Designing a minibinder against an Hpt domain protein

The target is an Hpt domain-containing protein from Mariprofundus erugo, and the sequence used may be a single domain of it.

Target sequence: MAAFRLIRDELFCARRRLLWLMNVGIAINQCFPRVVDRFRRIMMHDTGSELDLVILDGLLGMIRMPEKRWNLLTSFETGAQEHLQRLELMAGEGDQTAFLSRVHTIKGGSGALGMKQIVALCLEIEAAGASLDAAAMSAYVVRLRSAFNAGAAALSAHLEQLHPRT

Starting minibinder, 65 residues: SKKEKIEKILSKLTPEKRKKVEDFLNKNGIDPTGDDFDVESFLKFLKDTGYLTEEEFEELKKEVQ

Computed backbone of the complex, before any changes:
């Protein structure tokens, strides 16, 4: 009963927070568009659904210097571009084996950064396995690109909160 | 020494897992012998990512203290 009530209260609070942000954003955007940008950044700082902060902050404990922590974002973004380019090529060639091998690599690296959505998508792709055709692989690349972009935005927001640039 | 502590931790891993961990550290520019590297944070990271069981973590935690 107590655990069930806690889950209900969390869902209620999240829905109310979303409604509040939408209503405030609409009103402020009509009068103060720059304040809407600030509220948008506040919403993006709520990264609990995007990042496993237990894992990510554990990783950051090994990388104490802010410069090196920001380089982690650059490394992630650069690696994401390379992965997506290679996956697009493999999907176009119908090379299911190479595609799945790279998805496995992406899953490992993304998991170490606490990237929940990328890991979940990689698991979905691996479950599809031998049933992947070129069209399915191409569709997954589109979804992976979106997940990488969301992950990069969440990591950037988390690092900005810890170590504001300028 | 920190170098001995890191080797003790890595020796608990299978060769495949050890290679993956070492590659991850290298790819991200993490030097485990560097002044800013924290051994206890590394140990917790390996537990939280599934490279160590809880039992292995608790054993190593004592050994590297």
């Amino acid at each position: 009963m107590a655990a069930f009530r806690l889950i209900r209260d969390e869902l209620f609070c999240a829905r109310r927070r979303l409604l509040w942000l939408m209503n405030v954003g609409i009103a402020i955007n009509q009068c103060f568009p720059r304040v809407v940008d600030r509220f948008r950044r506040i919403m993006m700082h709520d990264t609990g659904s995007e990042l496993d902060l237990v894992i990510l902050d554990g990783l950051l404990g090994m990388i104490r210097m802010p410069e090196k922590r920001w380089n982690l974002l650059t490394s992630f973004e650069t690696g994401a571009q390379e992965h997506l380019q290679r996956l697009e090529l493999m999907a176009g060639e119908g090379d299911q084996t190479a595609f799945l091998s790279r998805v496995h690599t992406i899953k490992g690296g993304s998991g170490a950064l606490g990237m929940k959505q990328i890991v979940a998508l990689c698991l979905e792709i691996e479950a599809a396995g031998a049933s992947l055709d070129a069209a399915a692989m191409s569709a997954y690349v589109v979804r992976l690109r979106s997940a990488f972009n969301a992950g990069a935005a969440a990591l950037s927001a988390h690092l900005e909160q810890l170590h504001p640039r300028t | 020494s920190k170098k001995e502590k890191i080797e003790k931790i890595l020796s608990k891993l299978t060769p495949e897992k050890r290679k993956k961990v070492e590659d991850f550290l290298n790819k991200n520019g993490i030097d485990p012998t560097g002044d800013d590297f924290d051994v206890e944070s590394f140990l917790k990271f390996l537990k939280d990512t599934g490279y160590l069981t809880e039992e292995e973590f608790e054993e190593l935690k004592k050994e590297v203290q």

The site is mostly helical. It takes in target residues from Val54 to Met62, a loop from Ile63 to Met65, and further helical positions from Lys68 to Gly79 and from His104 to Leu113.

Every structure and binding outcome here is computed, and none is measured. Each variant is made from the best design so far, called the parent, and compared with it. The first parent is the starting design, which cannot be placed reliably on the target.

1. How do the binder replacements Asp36 to Tyr and Asp48 to Trp affect the bound state? Prediction: It is destabilised. Large aromatics replace acids in a loop and in helix 3, respectively. Neither design has a dependable pose, so contacts cannot explain the loss.

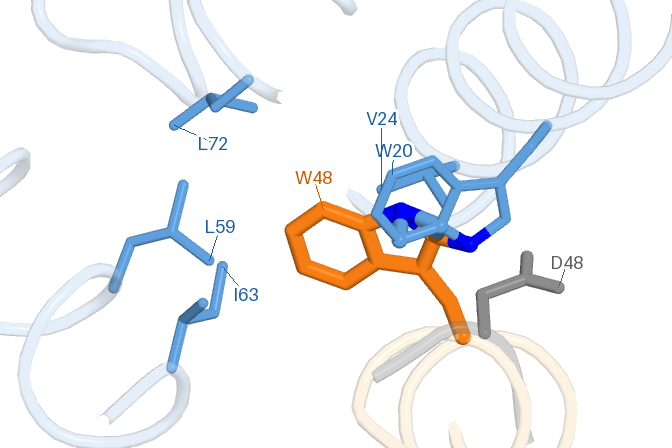
Asp48 to Trp, with the old binder laid onto the new pose, shows the old side chain in gray, the new in orange, and target residues including Leu59, Ile63 and Leu72 in blue. In every panel, a dashed line is a polar contact in that particular model; the text goes by what most predictions agree on, which may be fewer bonds.

2. Does the Asp48 to Ala variant lose or gain affinity? Prediction: It gains affinity and becomes the parent. The binder now takes a defined position, with Ala48 against target Val54 and Ile55. A methyl group probably suits this hydrophobic patch better than a carboxylate, which is costly to remove from water.

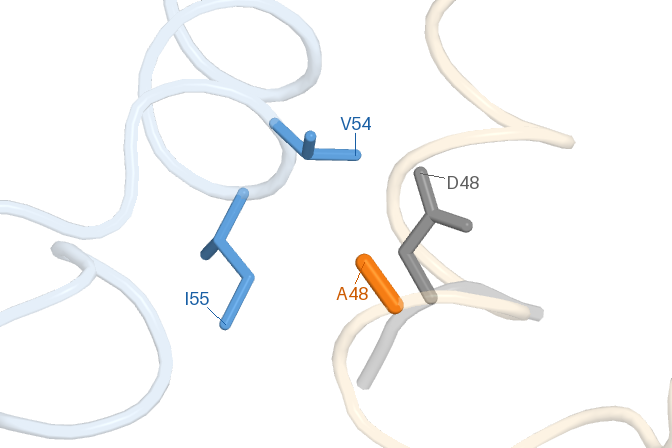
Asp48 to Ala is shown beside target Val54 and Ile55.

3. How does a variant with Asn28 to His, Phe37 to Trp, Lys47 to Asp and Ala48 to Pro bind? Prediction: It binds far more weakly than the parent. No reliable pose remains, whereas the parent sets Phe37 on target Met62 and Ala48 on target Val54 and Ile55. Proline may disrupt helix 3, but its effect cannot be separated from the others.

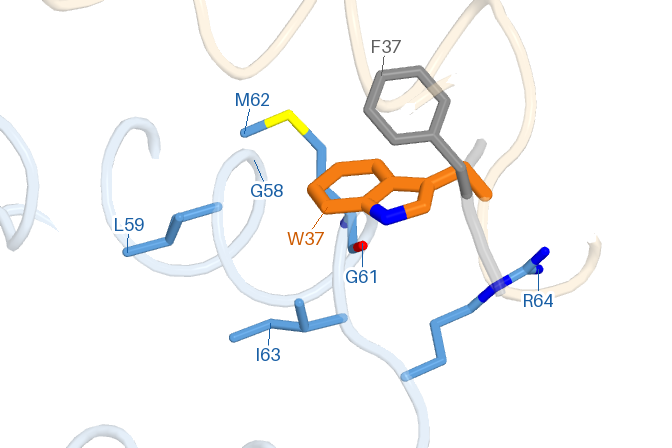
Phe37 to Trp is laid onto the parent's pose near target Gly61, Met62 and Ile63.

4. What do Asp36 to Leu, Phe37 to Leu, Phe42 to Ile and Ala48 to Ile do to the bound state? Prediction: It is greatly destabilised. The binder's placement becomes uncertain. In the parent, Asp36 forms a salt bridge with target Lys68 and hydrogen bonds to the backbone of target Arg64 and Met65, which leucine's side chain cannot do. Both aromatic rings on target Met62 also disappear, so several losses may add up.

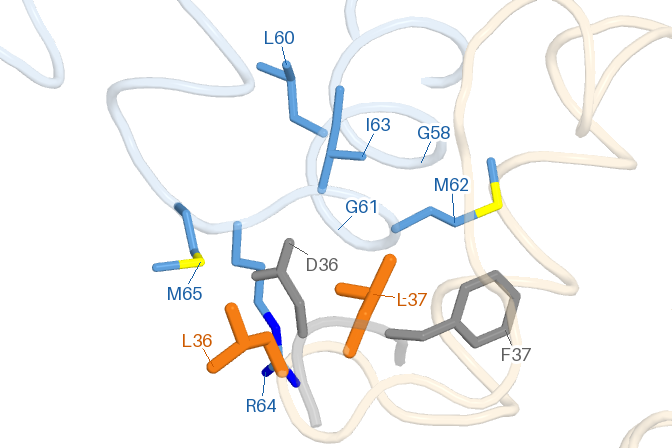
Asp36 to Leu and Phe37 to Leu are laid onto the parent's pose near target Met62, Arg64 and Met65.

5. Is affinity lost or gained with Thr33 to Val and Phe45 to Trp? Prediction: The gain is large, and both replacements are carried forward. Trp45, in helix 3, keeps the phenylalanine's contacts with target Ile55, Gly58, Leu59, Met62 and Ala112. It adds a hydrogen bond to the backbone of target Ala112, presumably through its ring NH. Binder Phe24 now reaches target Leu113, and binder Asn28 engages target Leu72 and Ser75, although loop contacts with target Gly61 and Met65 are lost. Binder position 33 has no lasting contact either way, so tryptophan is the likelier cause, though it is not tested alone.

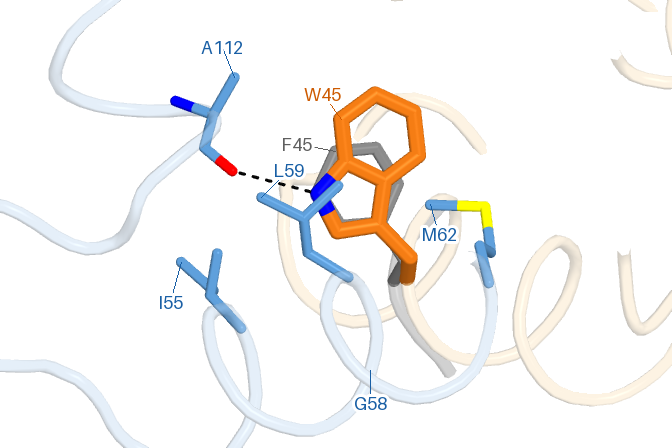
Phe45 to Trp is shown among target Ile55, Gly58, Leu59, Met62 and Ala112.

6. How does binding with Phe24 to Tyr and Ala48 to Asp compare with the parent's? Prediction: It is much weaker. In helix 2, Tyr24 keeps target Leu59 and Ala112 but trades Leu113 for Gly109. Asp48 only grazes target Val54 and Ile55, and binder Trp45 loses the latter. Both replacements bring polar groups to hydrophobic surface, a plausible shared cost.

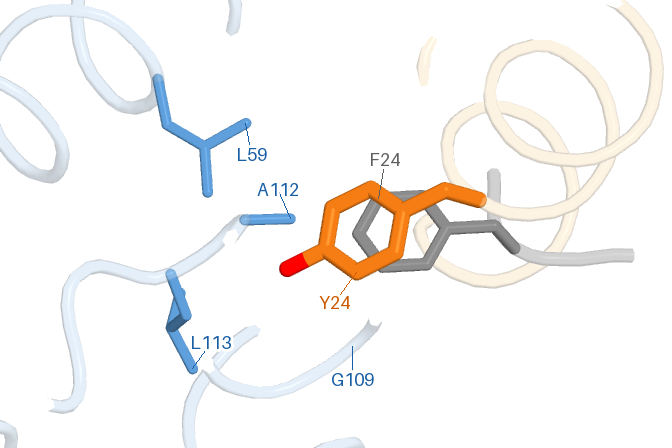
Phe24 to Tyr is shown with target Leu59, Gly109, Ala112 and Leu113.

7. How does the bound state respond to Phe24 to Leu, Asn28 to Glu, Asp38 to Tyr and Ser41 to Tyr? Prediction: It is strongly destabilised. Leu24 loses target Leu59 and Leu113 and merely brushes Ala112. Tyr38 replaces a salt bridge to target Arg64 with a hydrogen bond and packing, while Glu28 and Tyr41 keep their predecessors' contacts. The lost hydrophobic packing and charge pair are the likeliest causes.

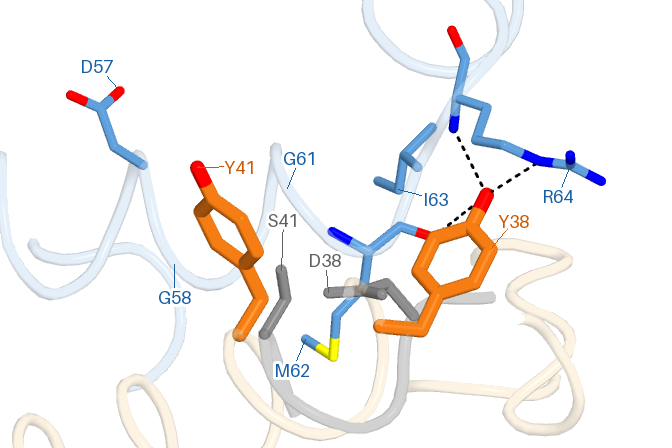
Asp38 to Tyr and Ser41 to Tyr appear near target Gly61 and Arg64.

8. Does Lys12 to Arg lower or raise affinity? Prediction: There is no clear gain or loss, and the parent stays. This helix 1 position keeps its positive charge and makes no sustained contact with either residue. Binder Asp36 gains packing against target Arg64, without evident benefit.

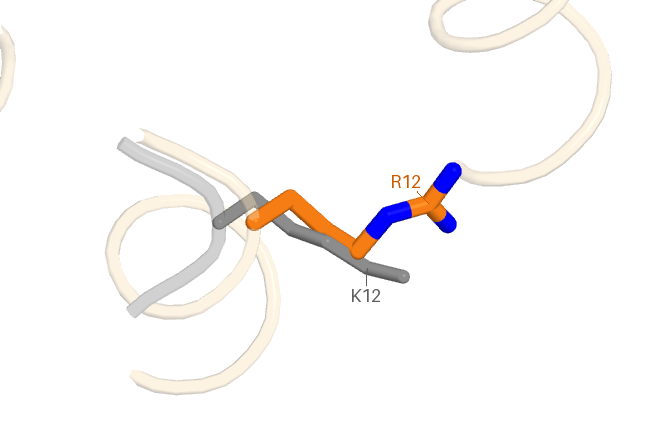
Lys12 to Arg is shown with no target residue close enough to draw.

9. How does the Asp36 to Leu variant bind? Prediction: It binds more weakly than the parent. The salt bridge to target Lys68 gives way to packing against target Arg64 and Met65. The pose shifts, and binder Ser41 meets target Met62. The new packing apparently does not repay the loss of an acid beside this basic stretch of the target.

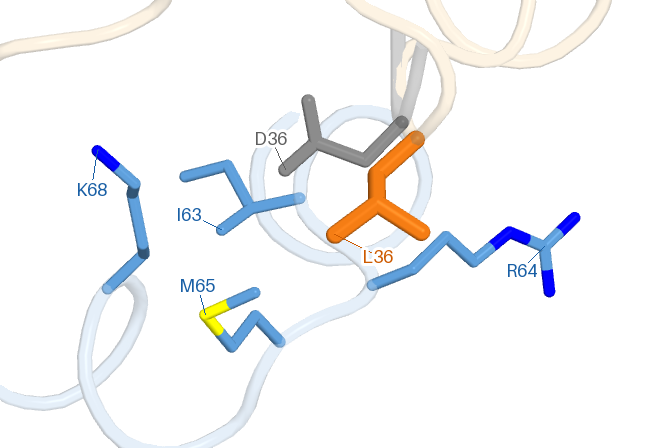
Asp36 to Leu is shown with target Ile63, Arg64, Met65 and Lys68.

10. What is the impact of Asn28 to Lys, Asp36 to Asn, Ser41 to Gly and Trp45 to Leu on the bound state? Prediction: It is greatly destabilised. No trustworthy pose emerges. Leucine lacks tryptophan's broad ring and its donor for target Ala112, asparagine has no charge to pair with target Lys68, and glycine may loosen helix 3. Any of the replacements could contribute.

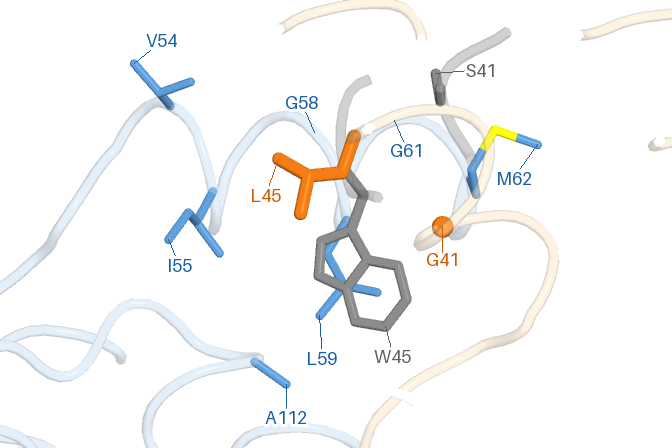
Trp45 to Leu and Ser41 to Gly appear with target Ile55, Gly61, Met62 and Ala112.

11. Does a variant with Lys20 to Arg, Phe24 to Met, Asp38 to Met and Ser41 to Val lose or gain affinity? Prediction: It loses a great deal. The binder no longer docks convincingly. Possible causes include removing the ring that rests on target Leu59, Ala112 and Leu113, removing the acid paired with target Arg64, and putting a branched side chain beside target Gly61.

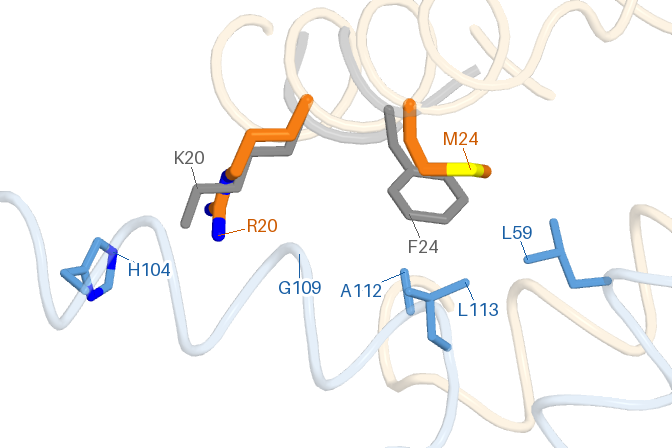
Phe24 to Met and Lys20 to Arg appear with target Leu59, His104, Ala112 and Leu113.

12. How does the Phe37 to Glu variant bind relative to the parent? Prediction: It binds more weakly. This loop residue still touches target Met62, and binder Ile30 gains target Leu59. The cost probably lies in the kind of contact, since methionine favors an aromatic face over a charged side chain.

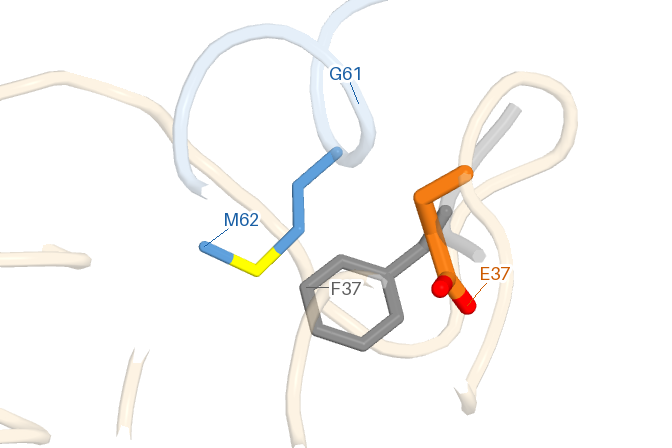
Phe37 to Glu is shown beside target Gly61 and Met62.

13. What happens to the bound state with Asn28 to Arg, Ser41 to Arg, Phe42 to Ile and Trp45 to Phe? Prediction: It is sharply destabilised. The pose becomes unreliable. Phe45 cannot offer tryptophan's hydrogen bond to target Ala112, but it supports a pose in variant 2, so the other replacements probably matter too. Arg41, for instance, may crowd the target helix at Gly61.

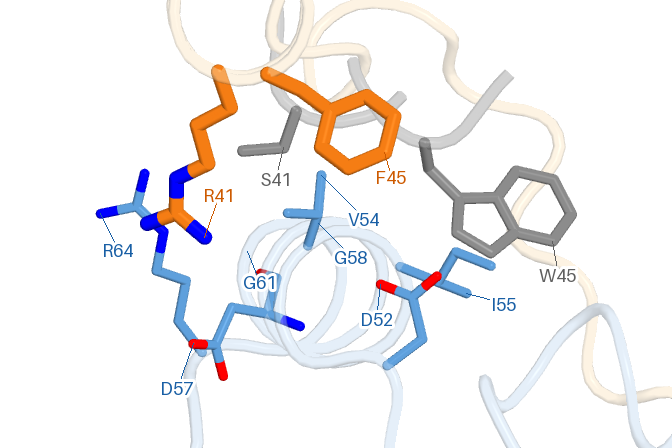
Trp45 to Phe and Ser41 to Arg are laid onto the parent's pose near target Ile55, Gly58 and Gly61.

14. Is affinity lost or gained with Lys27 to Tyr, Asn28 to Tyr, Tyr51 to Lys and Phe57 to Glu? Prediction: It is gained, and this variant becomes the parent. In helix 2, Lys27 only skims target Ser75 and His83, whereas Tyr27 lies against target Ser75 and hydrogen bonds to its backbone and that of Gly79. Tyr28 gives up asparagine's hydrogen bond to target Ser75 but extends its packing from target Leu72 to Ser75, Phe76 and Leu113. Binder positions 51 and 57 make no lasting contact, so the new tyrosines are the likely contributors, though neither is isolated.

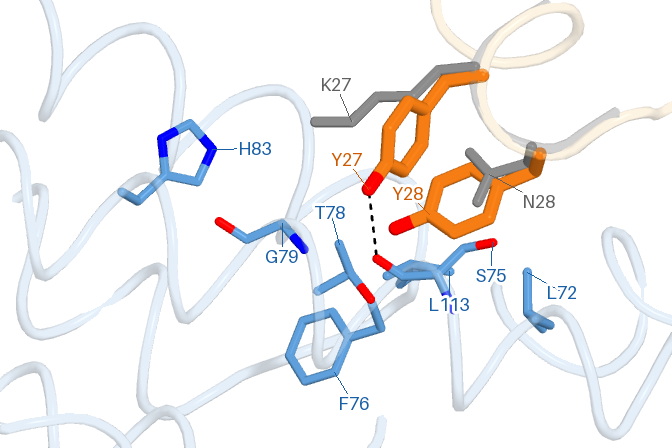
Asn28 to Tyr and Lys27 to Tyr appear with target Leu72, Ser75, Phe76, Gly79 and Leu113.

15. How does the Gln65 to Glu variant bind? Prediction: It binds about as the parent does and is not kept. The binder's last residue has no persistent target contact in either form, so the added charge probably has little to act on.

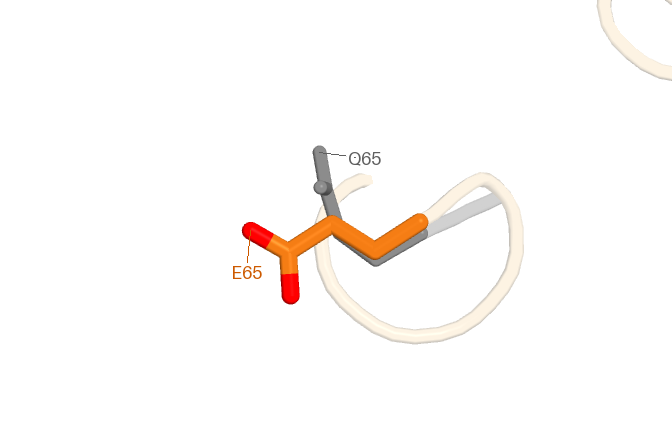
Gln65 to Glu is shown with no target residue within drawing distance.

16. How does Phe24 to Met alone affect the bound state? Prediction: It is greatly destabilised. Met24 keeps target Ala112 but leaves Leu59 and Leu113 for Gly108 and Gly109. Binder Tyr27 also loses its hold on target Ser75 and Gly79. New contacts from binder Tyr28 to target Gly109 and binder Ile30 to target Leu59 do not compensate. The rigid phenyl ring seems both to fit between the leucines and to position helix 2.

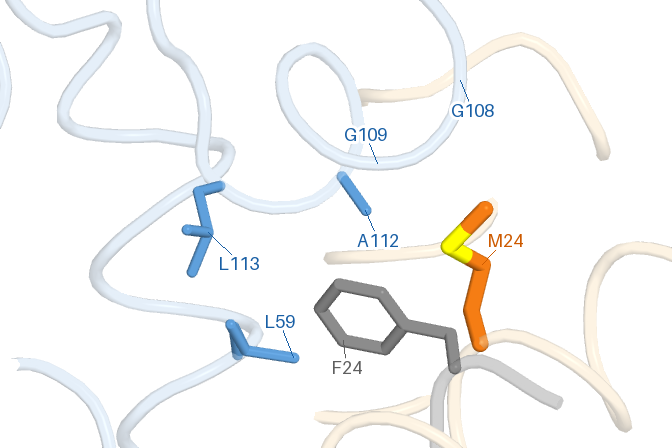
Phe24 to Met is shown with target Leu59, Gly108, Gly109, Ala112 and Leu113.

17. Do Ile30 to Leu and Trp45 to Tyr lower or raise affinity? Prediction: They lower it substantially. Leu30 keeps the loop's contact with target Ile63. Tyr45 still hydrogen bonds to the backbone of target Ala112 but no longer packs against that residue or target Ile55. Binder Asp36 switches from target Arg64 to Lys68, and binder Ser41 gains target Met62. The hydrogen bond may be insufficient without tryptophan's larger surface, although Leu30 could share the blame.

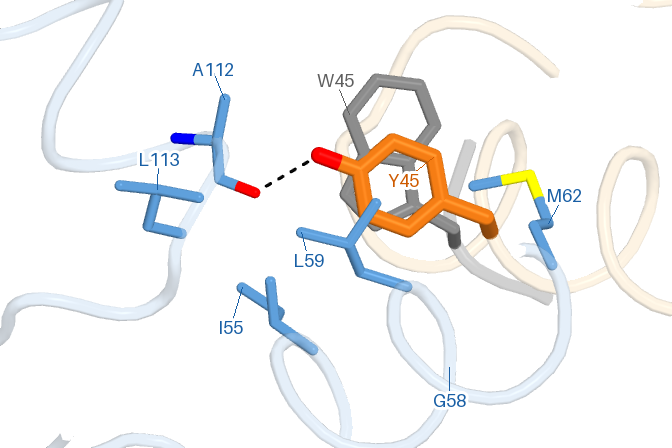
Trp45 to Tyr is shown among target Ile55, Leu59, Met62 and Ala112.

The best design overall is variant 14, predicted to bind far better than the start. It carries Tyr27, Tyr28, Val33, Trp45, Ala48, Lys51 and Glu57.

Final sequence: SKKEKIEKILSKLTPEKRKKVEDFLNYYGIDPVGDDFDVESFLKWLKATGKLTEEEEEELKKEVQ

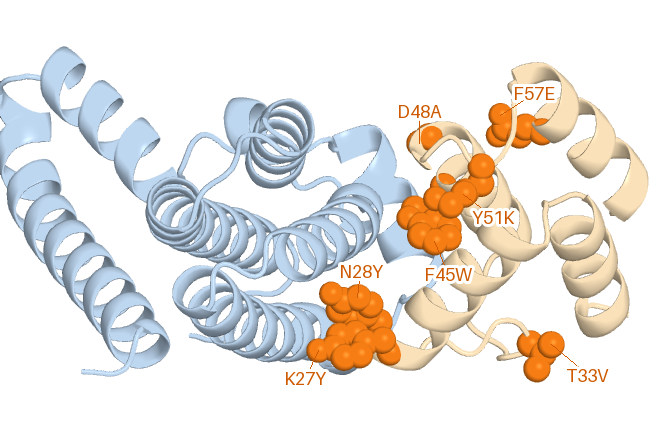
The final complex shows the target in pale blue and the binder in pale orange, with side chains that differ from the start as orange spheres.

The predictions favor a binder that covers this largely hydrophobic site with aromatic side chains. On helix 3, they favor Trp45 spanning target Ile55, Gly58, Leu59, Met62 and Ala112, with a small nonpolar Ala48 against target Val54 and Ile55. On helix 2, they favor Phe24 against target Leu59, Ala112 and Leu113, and probably Tyr27 and Tyr28 around target Ser75. Binder Phe37 and Phe42 flank target Met62 and binder Ser41 fits against target Gly61, though positions 41 and 42 are never varied alone. Aspartate is preferred to leucine at binder position 36, even though its salt bridge to target Lys68 comes and goes between models.

The predictions disfavor acids at binder positions 37 and 48 and methionine at 24. On evidence from combined replacements, they also disfavor leucine or tyrosine at 24, smaller side chains at 45, and bulky residues or proline at 48. Conservative replacements away from the interface, at binder positions 12 and 65, make little predicted difference.